# Changing a nanobody against a winged helix-turn-helix protein

The target was a winged helix-turn-helix domain-containing protein from Bacteroidales.

Target sequence: MKALTIAENAGRIWRVLEETYTITSTQMMKRLELDDVAMFAAIGWLAREKKIFCCENRGECYISNKRPLDFFSFG

Starting nanobody, numbered sequentially along its chain: QVQLQESGGGLVQAGGSLRLSCAASGTTGRIYASGWYRQAPGKEREFVATIGEDGSTDYADSVKGRFTISRDNAKNTVYLQMNSLKPEDTAVYYCAVGIGEYLGRIYWGQGTQVTVSS

Modelled complex:
Amino acid sequence: MKALTIAENAGRIWRVLEETYTITSTQMMKRLELDDVAMFAAIGWLAREKKIFCCENRGECYISNKRPLDFFSFG
Amino acid sequence: QVQLQESGGGLVQAGGSLRLSCAASGTTGRIYASGWYRQAPGKEREFVATIGEDGSTDYADSVKGRFTISRDNAKNTVYLQMNSLKPEDTAVYYCAVGIGEYLGRIYWGQGTQVTVSS
Repeated sequence: MKALTIAENAGRIWRVLEETYTITSTQMMKRLELDDVAMFAAIGWLAREKKIFCCENRGECYISNKRPLDFFSFG
Repeated sequence: QVQLQESGGGLVQAGGSLRLSCAASGTTGRIYASGWYRQAPGKEREFVATIGEDGSTDYADSVKGRFTISRDNAKNTVYLQMNSLKPEDTAVYYCAVGIGEYLGRIYWGQGTQVTVSS
């Protein structure tokens, strides 16, 4: 996967989070029509830049541009 | 590699007290939050209490004033002090810890049974 593709996908994810604040990885992949490799490469890019939080809980990743107090309140 | 060891569960009469402990070992990152969930038979797992890295706490409404979460950072151990126990507090109690920062994961213990008899 090219770095430019990762950066483009990161931008698409960021724009969704500006509206939703928090979303599951499953919902984001469906919304942007990304497979899991493309999705998590872009998540890694954003997390490395300290722009998002991604927390895995029981096989689902929760993605947020805020550090929610309720990471443990999932479900 | 990350392992959570829960202890302190058991049988207690209504109005009694128990203290749950959860020791974390094998951690490879920073624990940003710890907490307790519970699950009664036939019900979904529900939130009980959390404590954040900054010491902030949060509680389910059903346990406020009766339960207290605390942490010993030197031992990587989180506690749940349960006072004024009621039969409806009967459940398997699960410890959870969040490890990481921007990329994190929540780890779960195997659970400890708490039974409150009337």

Every structure and outcome here was computed rather than measured, so each statement about binding is a prediction.

## 1. G104->S

In the binder's CDR3, G104 formed backbone-to-backbone hydrogen bonds with C54 and E56 on a target strand. Predicted binding was stronger with serine, and this mutant became the running best. The hydrogen bonds remained, and binder I106 gained contact with target F71. Serine is less flexible than glycine, so it may have steadied CDR3 against the strand.

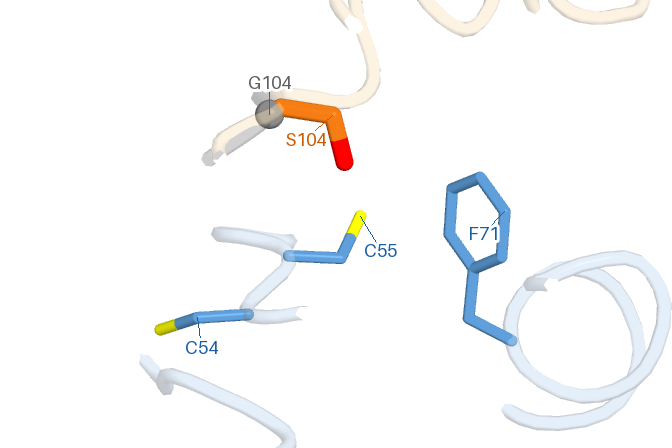
G104->S near target C54, C55 and F71, with the old side chain in gray, the new one in orange and target residues in blue. Dashes in these pictures mark polar contacts in a single prediction; a bond that most other predictions lack is treated as absent in the text.

## 2. R105->L

The next CDR3 residue, R105, lay against target E56 and formed a salt bridge with it. The change was predicted to be severely damaging, and the mutant could not be placed reliably on the target. Leucine cannot pair with a carboxylate, which suggested that the charge mattered.

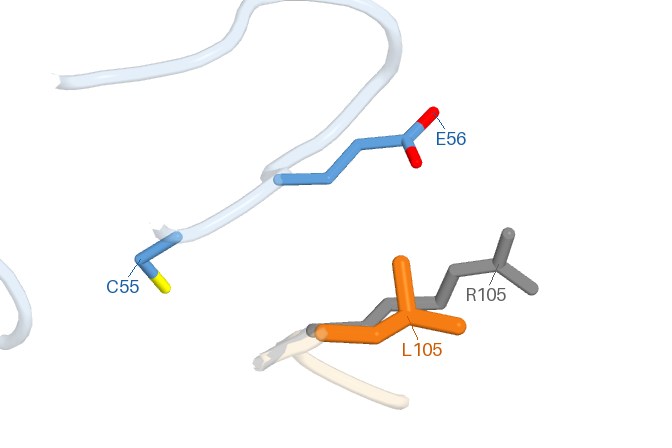
R105->L near target C55 and E56.

## 3. R105->N

Here the arginine paired with target E56 gave way to a short, neutral, polar residue. Predicted binding was weaker. N105 only grazed target C55 and E56, and binder Y32 lost contact with target F71. Polarity alone apparently could not replace arginine's reach and positive charge.

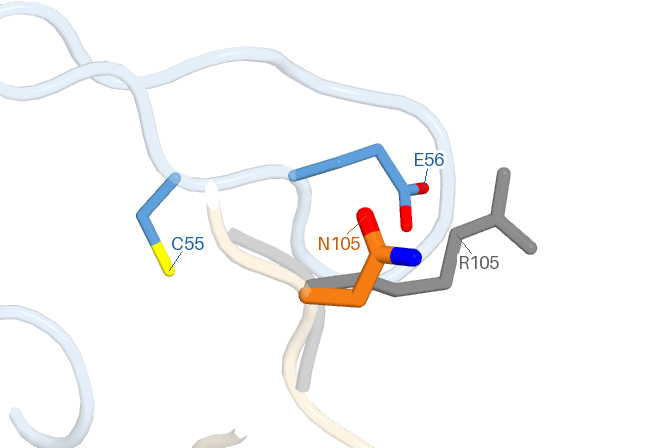
R105->N beside target C55 and E56.

## 4. G35->A

G35, in CDR1, made only glancing contact with target F72. Alanine was predicted to be tolerated but brought no clear gain, so the running best stood. The added methyl group packed on F72, and binder Y32 moved from target F71 to R67. However, binder T50 lost F72 and I106 lost F71, so gains and losses may have cancelled.

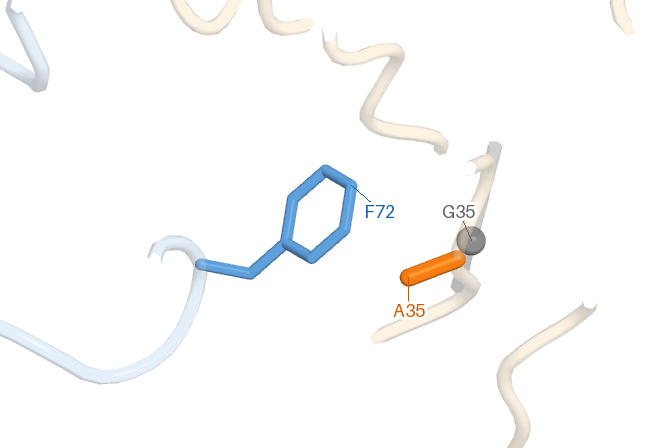
G35->A next to target F72.

## 5. S104->A

The backbone of binder S104 was hydrogen-bonded to target C54 and E56. With alanine, predicted binding was essentially unchanged, and serine was kept. A104 preserved those bonds and packed on target C55. Elsewhere, binder Y32 and A33 found new contacts, while A33, T50 and A96 let go of target F72. The serine hydroxyl seemed dispensable as long as a small side chain remained.

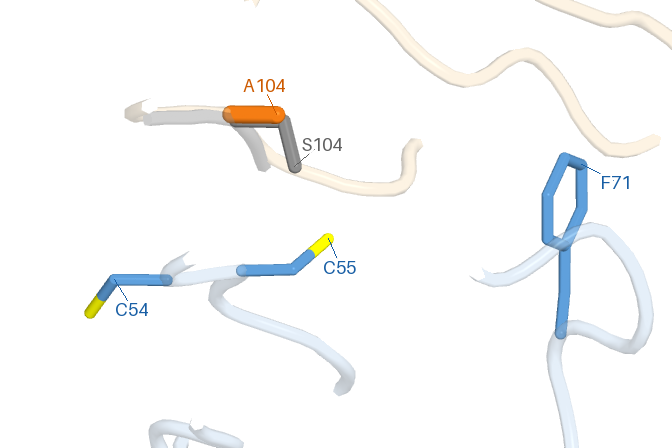
S104->A with target C54, C55 and F71.

## 6. E53->D/S104->G

Binder E53, in CDR2, had no lasting contact with the target, while S104 paired with target C54 and E56. Together the changes were predicted to be damaging. D53 also lacked a steady partner, and G104 kept the backbone bonds. Binder E101 gained packing on target F53 and a salt bridge with R67, but binder Y102 lost target A47. Restoring the flexible glycine was the likelier cause, in keeping with the first mutant.

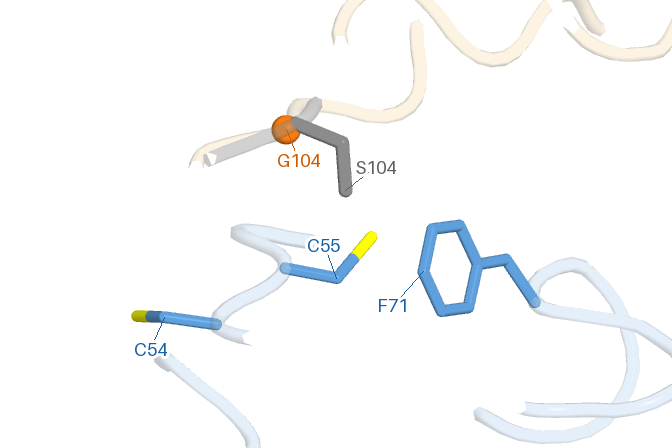
S104->G with target C54, C55 and F71.

## 7. A33->P/G98->L

A33, in CDR1, rested on target F72, which G98 in CDR3 hardly reached. The pair was predicted to be advantageous and joined S104 in the new running best. P33 now packed on target L69, and L98 on both P68 and L69, although binder Y32 and I106 lost target F71. Covering this nonpolar patch on a target helix plausibly explained the gain, but neither change was tested alone.

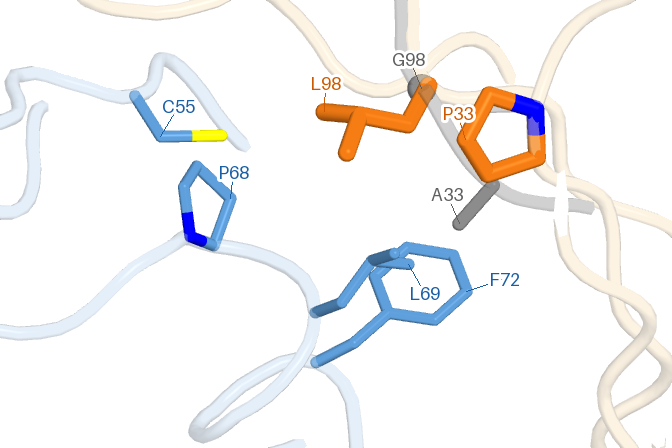
A33->P/G98->L among target C55, P68, L69 and F72.

## 8. Y102->R/I106->N

In CDR3, Y102 packed on target A47, K50 and F53, and I106 on target C55, N57 and F72. Their backbones bonded to C54 and E56, respectively. Predicted binding was far weaker, with no dependable model of the complex. Both changes put polar groups where largely nonpolar ones had packed, and arginine may also have been repelled by target K50.

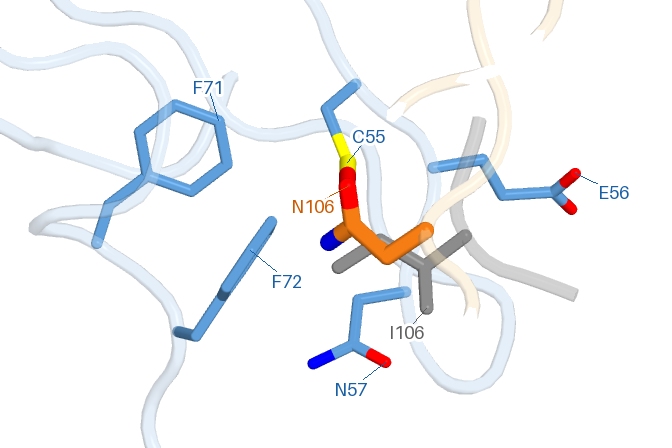
I106->N among target C55, E56, N57, F71 and F72.

## 9. S104->T/R105->D

Binder S104 paired with the target strand, and R105 supplied the salt bridge to target E56. This combination was predicted to be highly damaging and left the binding position uncertain. Aspartate would set a negative charge beside E56, a likely source of repulsion. Any effect of the branched threonine could not be separated from that.

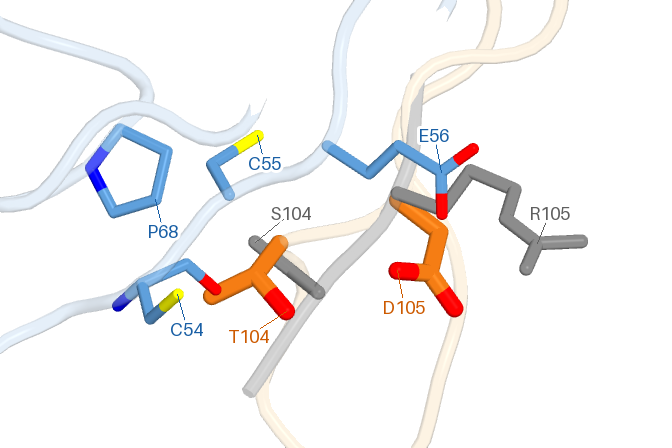
S104->T/R105->D overlaid on the earlier design's pose, with target C54, C55, E56 and P68.

## 10. L103->Y/R105->Y

L103, in CDR3, leaned on A47 in a target helix, while R105 engaged target E56. With tyrosine at both positions, predicted binding was much weaker and no convincing complex emerged. Losing the salt bridge could have been enough, so the mutant revealed little about position 103.

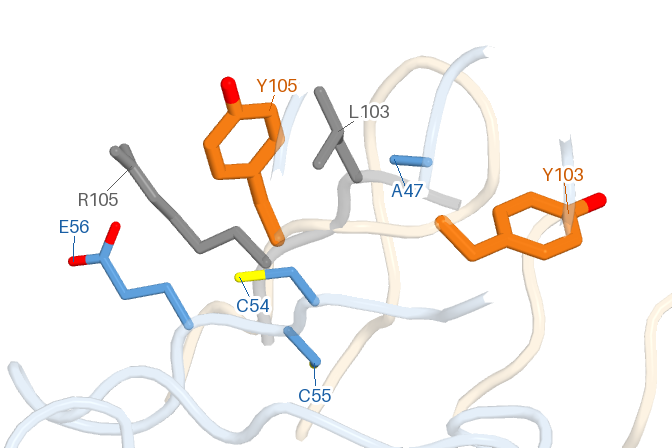
L103->Y/R105->Y overlaid on the earlier design's pose, with target A47, C54, C55 and E56.

## 11. T50->M/L103->I

T50, in CDR2, touched target F72, and L103 touched target A47. The changes were predicted to be damaging. I103 still reached A47, but M50 lost F72 and only brushed target L69. Binder L98 also lost target P68, while I106 regained F71. The longer methionine may have disturbed this nonpolar cluster, though isoleucine's different branching could have contributed.

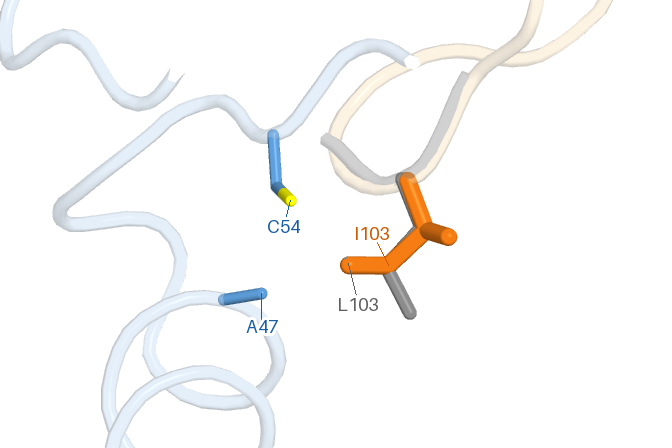
L103->I beside target A47 and C54.

## 12. R105->M/I106->N

Binder R105 paired with target E56, and I106 sat against target C55, N57 and F72. Predicted binding became far weaker, and the mutant had no trustworthy placement. Methionine offered length without charge, and asparagine similar size without a nonpolar surface, so both interactions probably suffered.

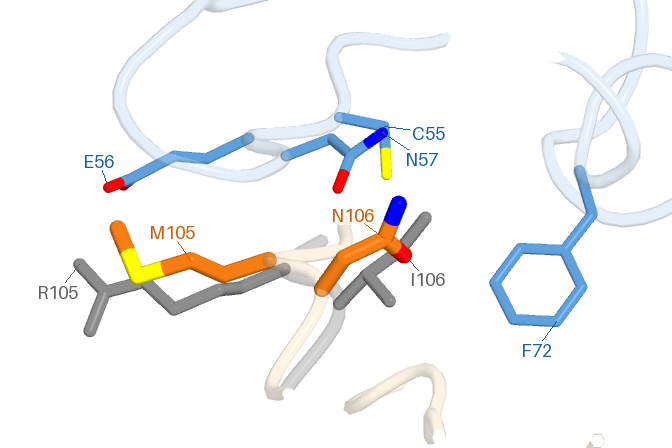
R105->M/I106->N overlaid on the earlier design's pose, with target C55, E56, N57 and F72.

## 13. P33->M/I106->M

Binder P33 contacted target L69, while I106 packed on target C55, N57 and F72. The two methionines gave weaker predicted binding. Each kept its predecessor's partners, including the backbone bond to target E56, although binder T50 lost F72. The contacts explained little, but flexible side chains may have cost more to hold in place than proline and isoleucine.

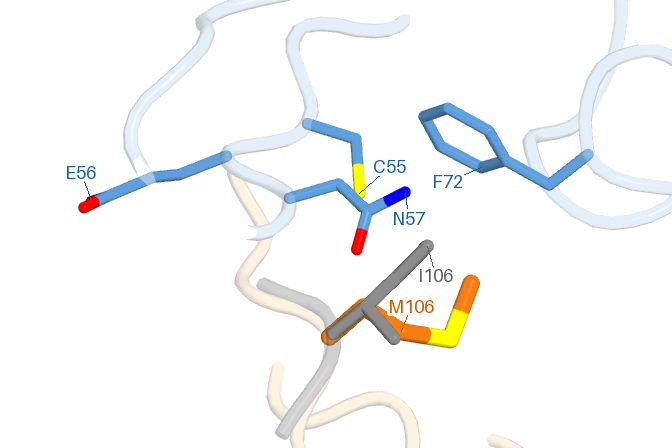
I106->M among target C55, E56, N57 and F72.

## 14. Y102->G

Binder Y102 lay against target A47, K50 and F53, with its backbone bonded to C54. Removing its side chain was predicted to be severely damaging, and the complex could no longer be modelled with confidence. Glycine can still form backbone bonds, so the likely losses were the side chain's packing and its restraint on the loop.

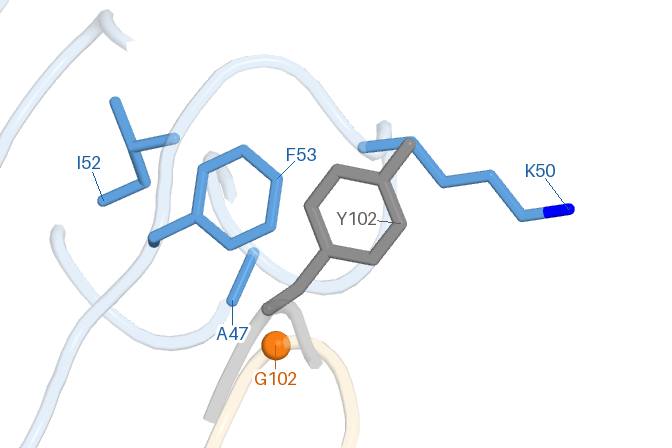
Y102->G near target A47, K50, I52 and F53.

## 15. Y102->F/S104->Q

Binder Y102 packed on target A47, K50 and F53, and S104 paired with target C54 and E56. Predicted binding was much weaker, without a reliable binding position. Phenylalanine kept the ring, so glutamine crowding the strand at 104 was a plausible cause. A need for the tyrosine hydroxyl could not be excluded.

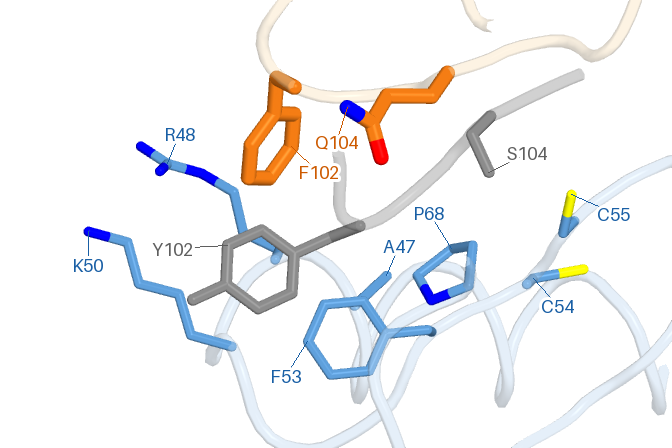
Y102->F/S104->Q overlaid on the earlier design's pose, with target A47, R48, K50, F53, C54, C55 and P68.

## 16. P33->K/E101->Q

Binder P33 packed on target L69, while E101, in CDR3, just skimmed target F53 and P68. This pair was predicted to be damaging. K33 contacted target F72 instead of L69, and the backbone of Q101 hydrogen-bonded to target R67. Binder L98 lost target P68, and framework W108 lost target R58. Lysine may have suited the nonpolar patch poorly, and removing a negative charge near R67 may also have hurt.

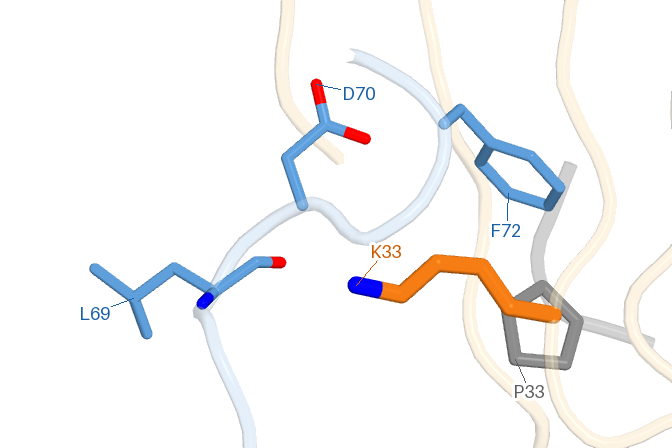
P33->K near target L69, D70 and F72.

## 17. T50->I/L103->P

Binder T50 rested on target F72, and L103 on target A47. With these changes predicted binding was far weaker, and no credible complex was found. Proline restricts the backbone and could have distorted CDR3 between the strand-pairing residues 102 and 104. The role of I50 remained unresolved.

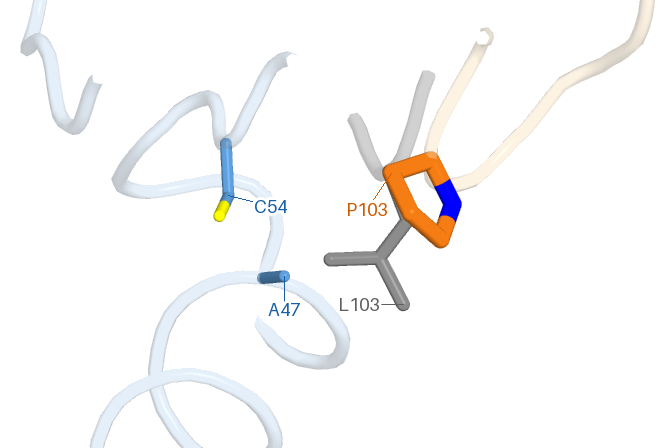
L103->P overlaid on the earlier design's pose, with target A47 and C54.

## 18. P33->W/Y102->D

Binder P33 met target L69, and Y102 met target A47, K50 and F53. The mutant's predicted binding was much weaker, and its position on the target was uncertain. As with glycine, losing the ring at 102 could have sufficed, even with the positive K50 near the new aspartate. The bulky tryptophan may have added strain.

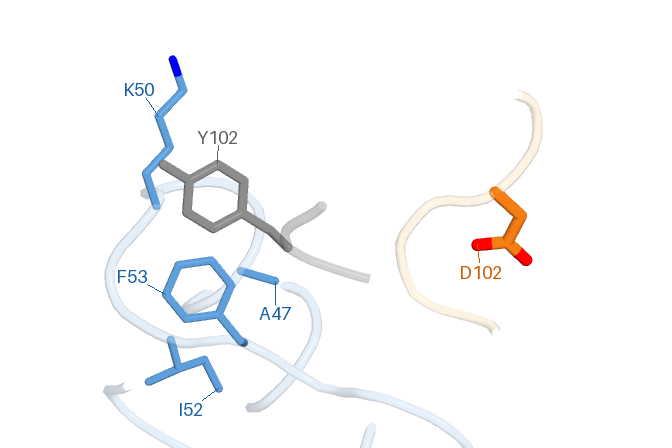
P33->W/Y102->D shown at Y102->D, overlaid on the earlier design's pose with target A47, K50, I52 and F53.

## 19. S104->G

Binder S104, backbone-bonded to target C54 and E56, was returned to glycine, now with P33 and L98 present. The reversal was predicted to be highly damaging. Both hydrogen bonds survived, so the contacts did not explain the drop. It agreed with the earlier inference that a small side chain here steadied CDR3.

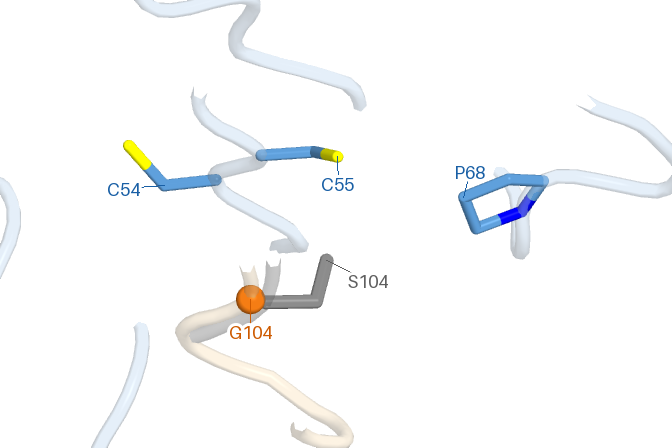
S104->G with target C54, C55 and P68.

## The overall best design

The best design was the seventh mutant, carrying A33->P/G98->L/G104->S. Its predicted binding was far stronger than that of the starting nanobody, although its modelled interface was only moderately certain.

Final sequence: QVQLQESGGGLVQAGGSLRLSCAASGTTGRIYPSGWYRQAPGKEREFVATIGEDGSTDYADSVKGRFTISRDNAKNTVYLQMNSLKPEDTAVYYCAVLIGEYLSRIYWGQGTQVTVSS

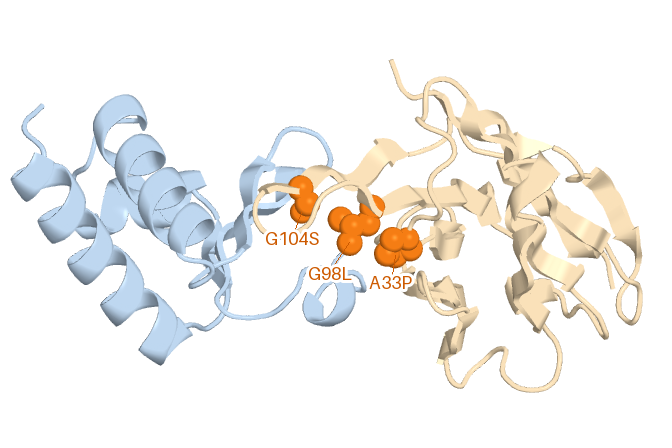
The whole final complex, with the target in pale blue, the binder in pale orange and side chains that differ from the start as orange spheres.

## What this target wants from a binder

The predictions favored a CDR3 running along the target strand, with the backbones of binder residues 102, 104 and 106 bonded to C54 and E56. Position 104 did best with serine or alanine. Arginine was favored at 105 for its salt bridge to target E56, and tyrosine at 102 for packing on target A47, K50 and F53. Nonpolar L103 on target A47 and I106 on target C55, N57 and F72 were also preferred, though they were only changed alongside other residues.

Beside the strand, the predictions favored covering target P68 and L69 with the binder's P33 and L98 pair. Binder Y37, T50 and A96 packed around target F72. Framework Y37 and W108 added hydrogen bonds to target F72 and N57, but neither was varied.

The clearest things to avoid, by these predictions, were removing the positive charge at 105 and placing glycine at 102 or 104. Larger residues at 104, asparagine at 106, proline at 103 and long or bulky residues at 33 appeared only in combinations with weaker predicted binding, so they remained suspects rather than established causes.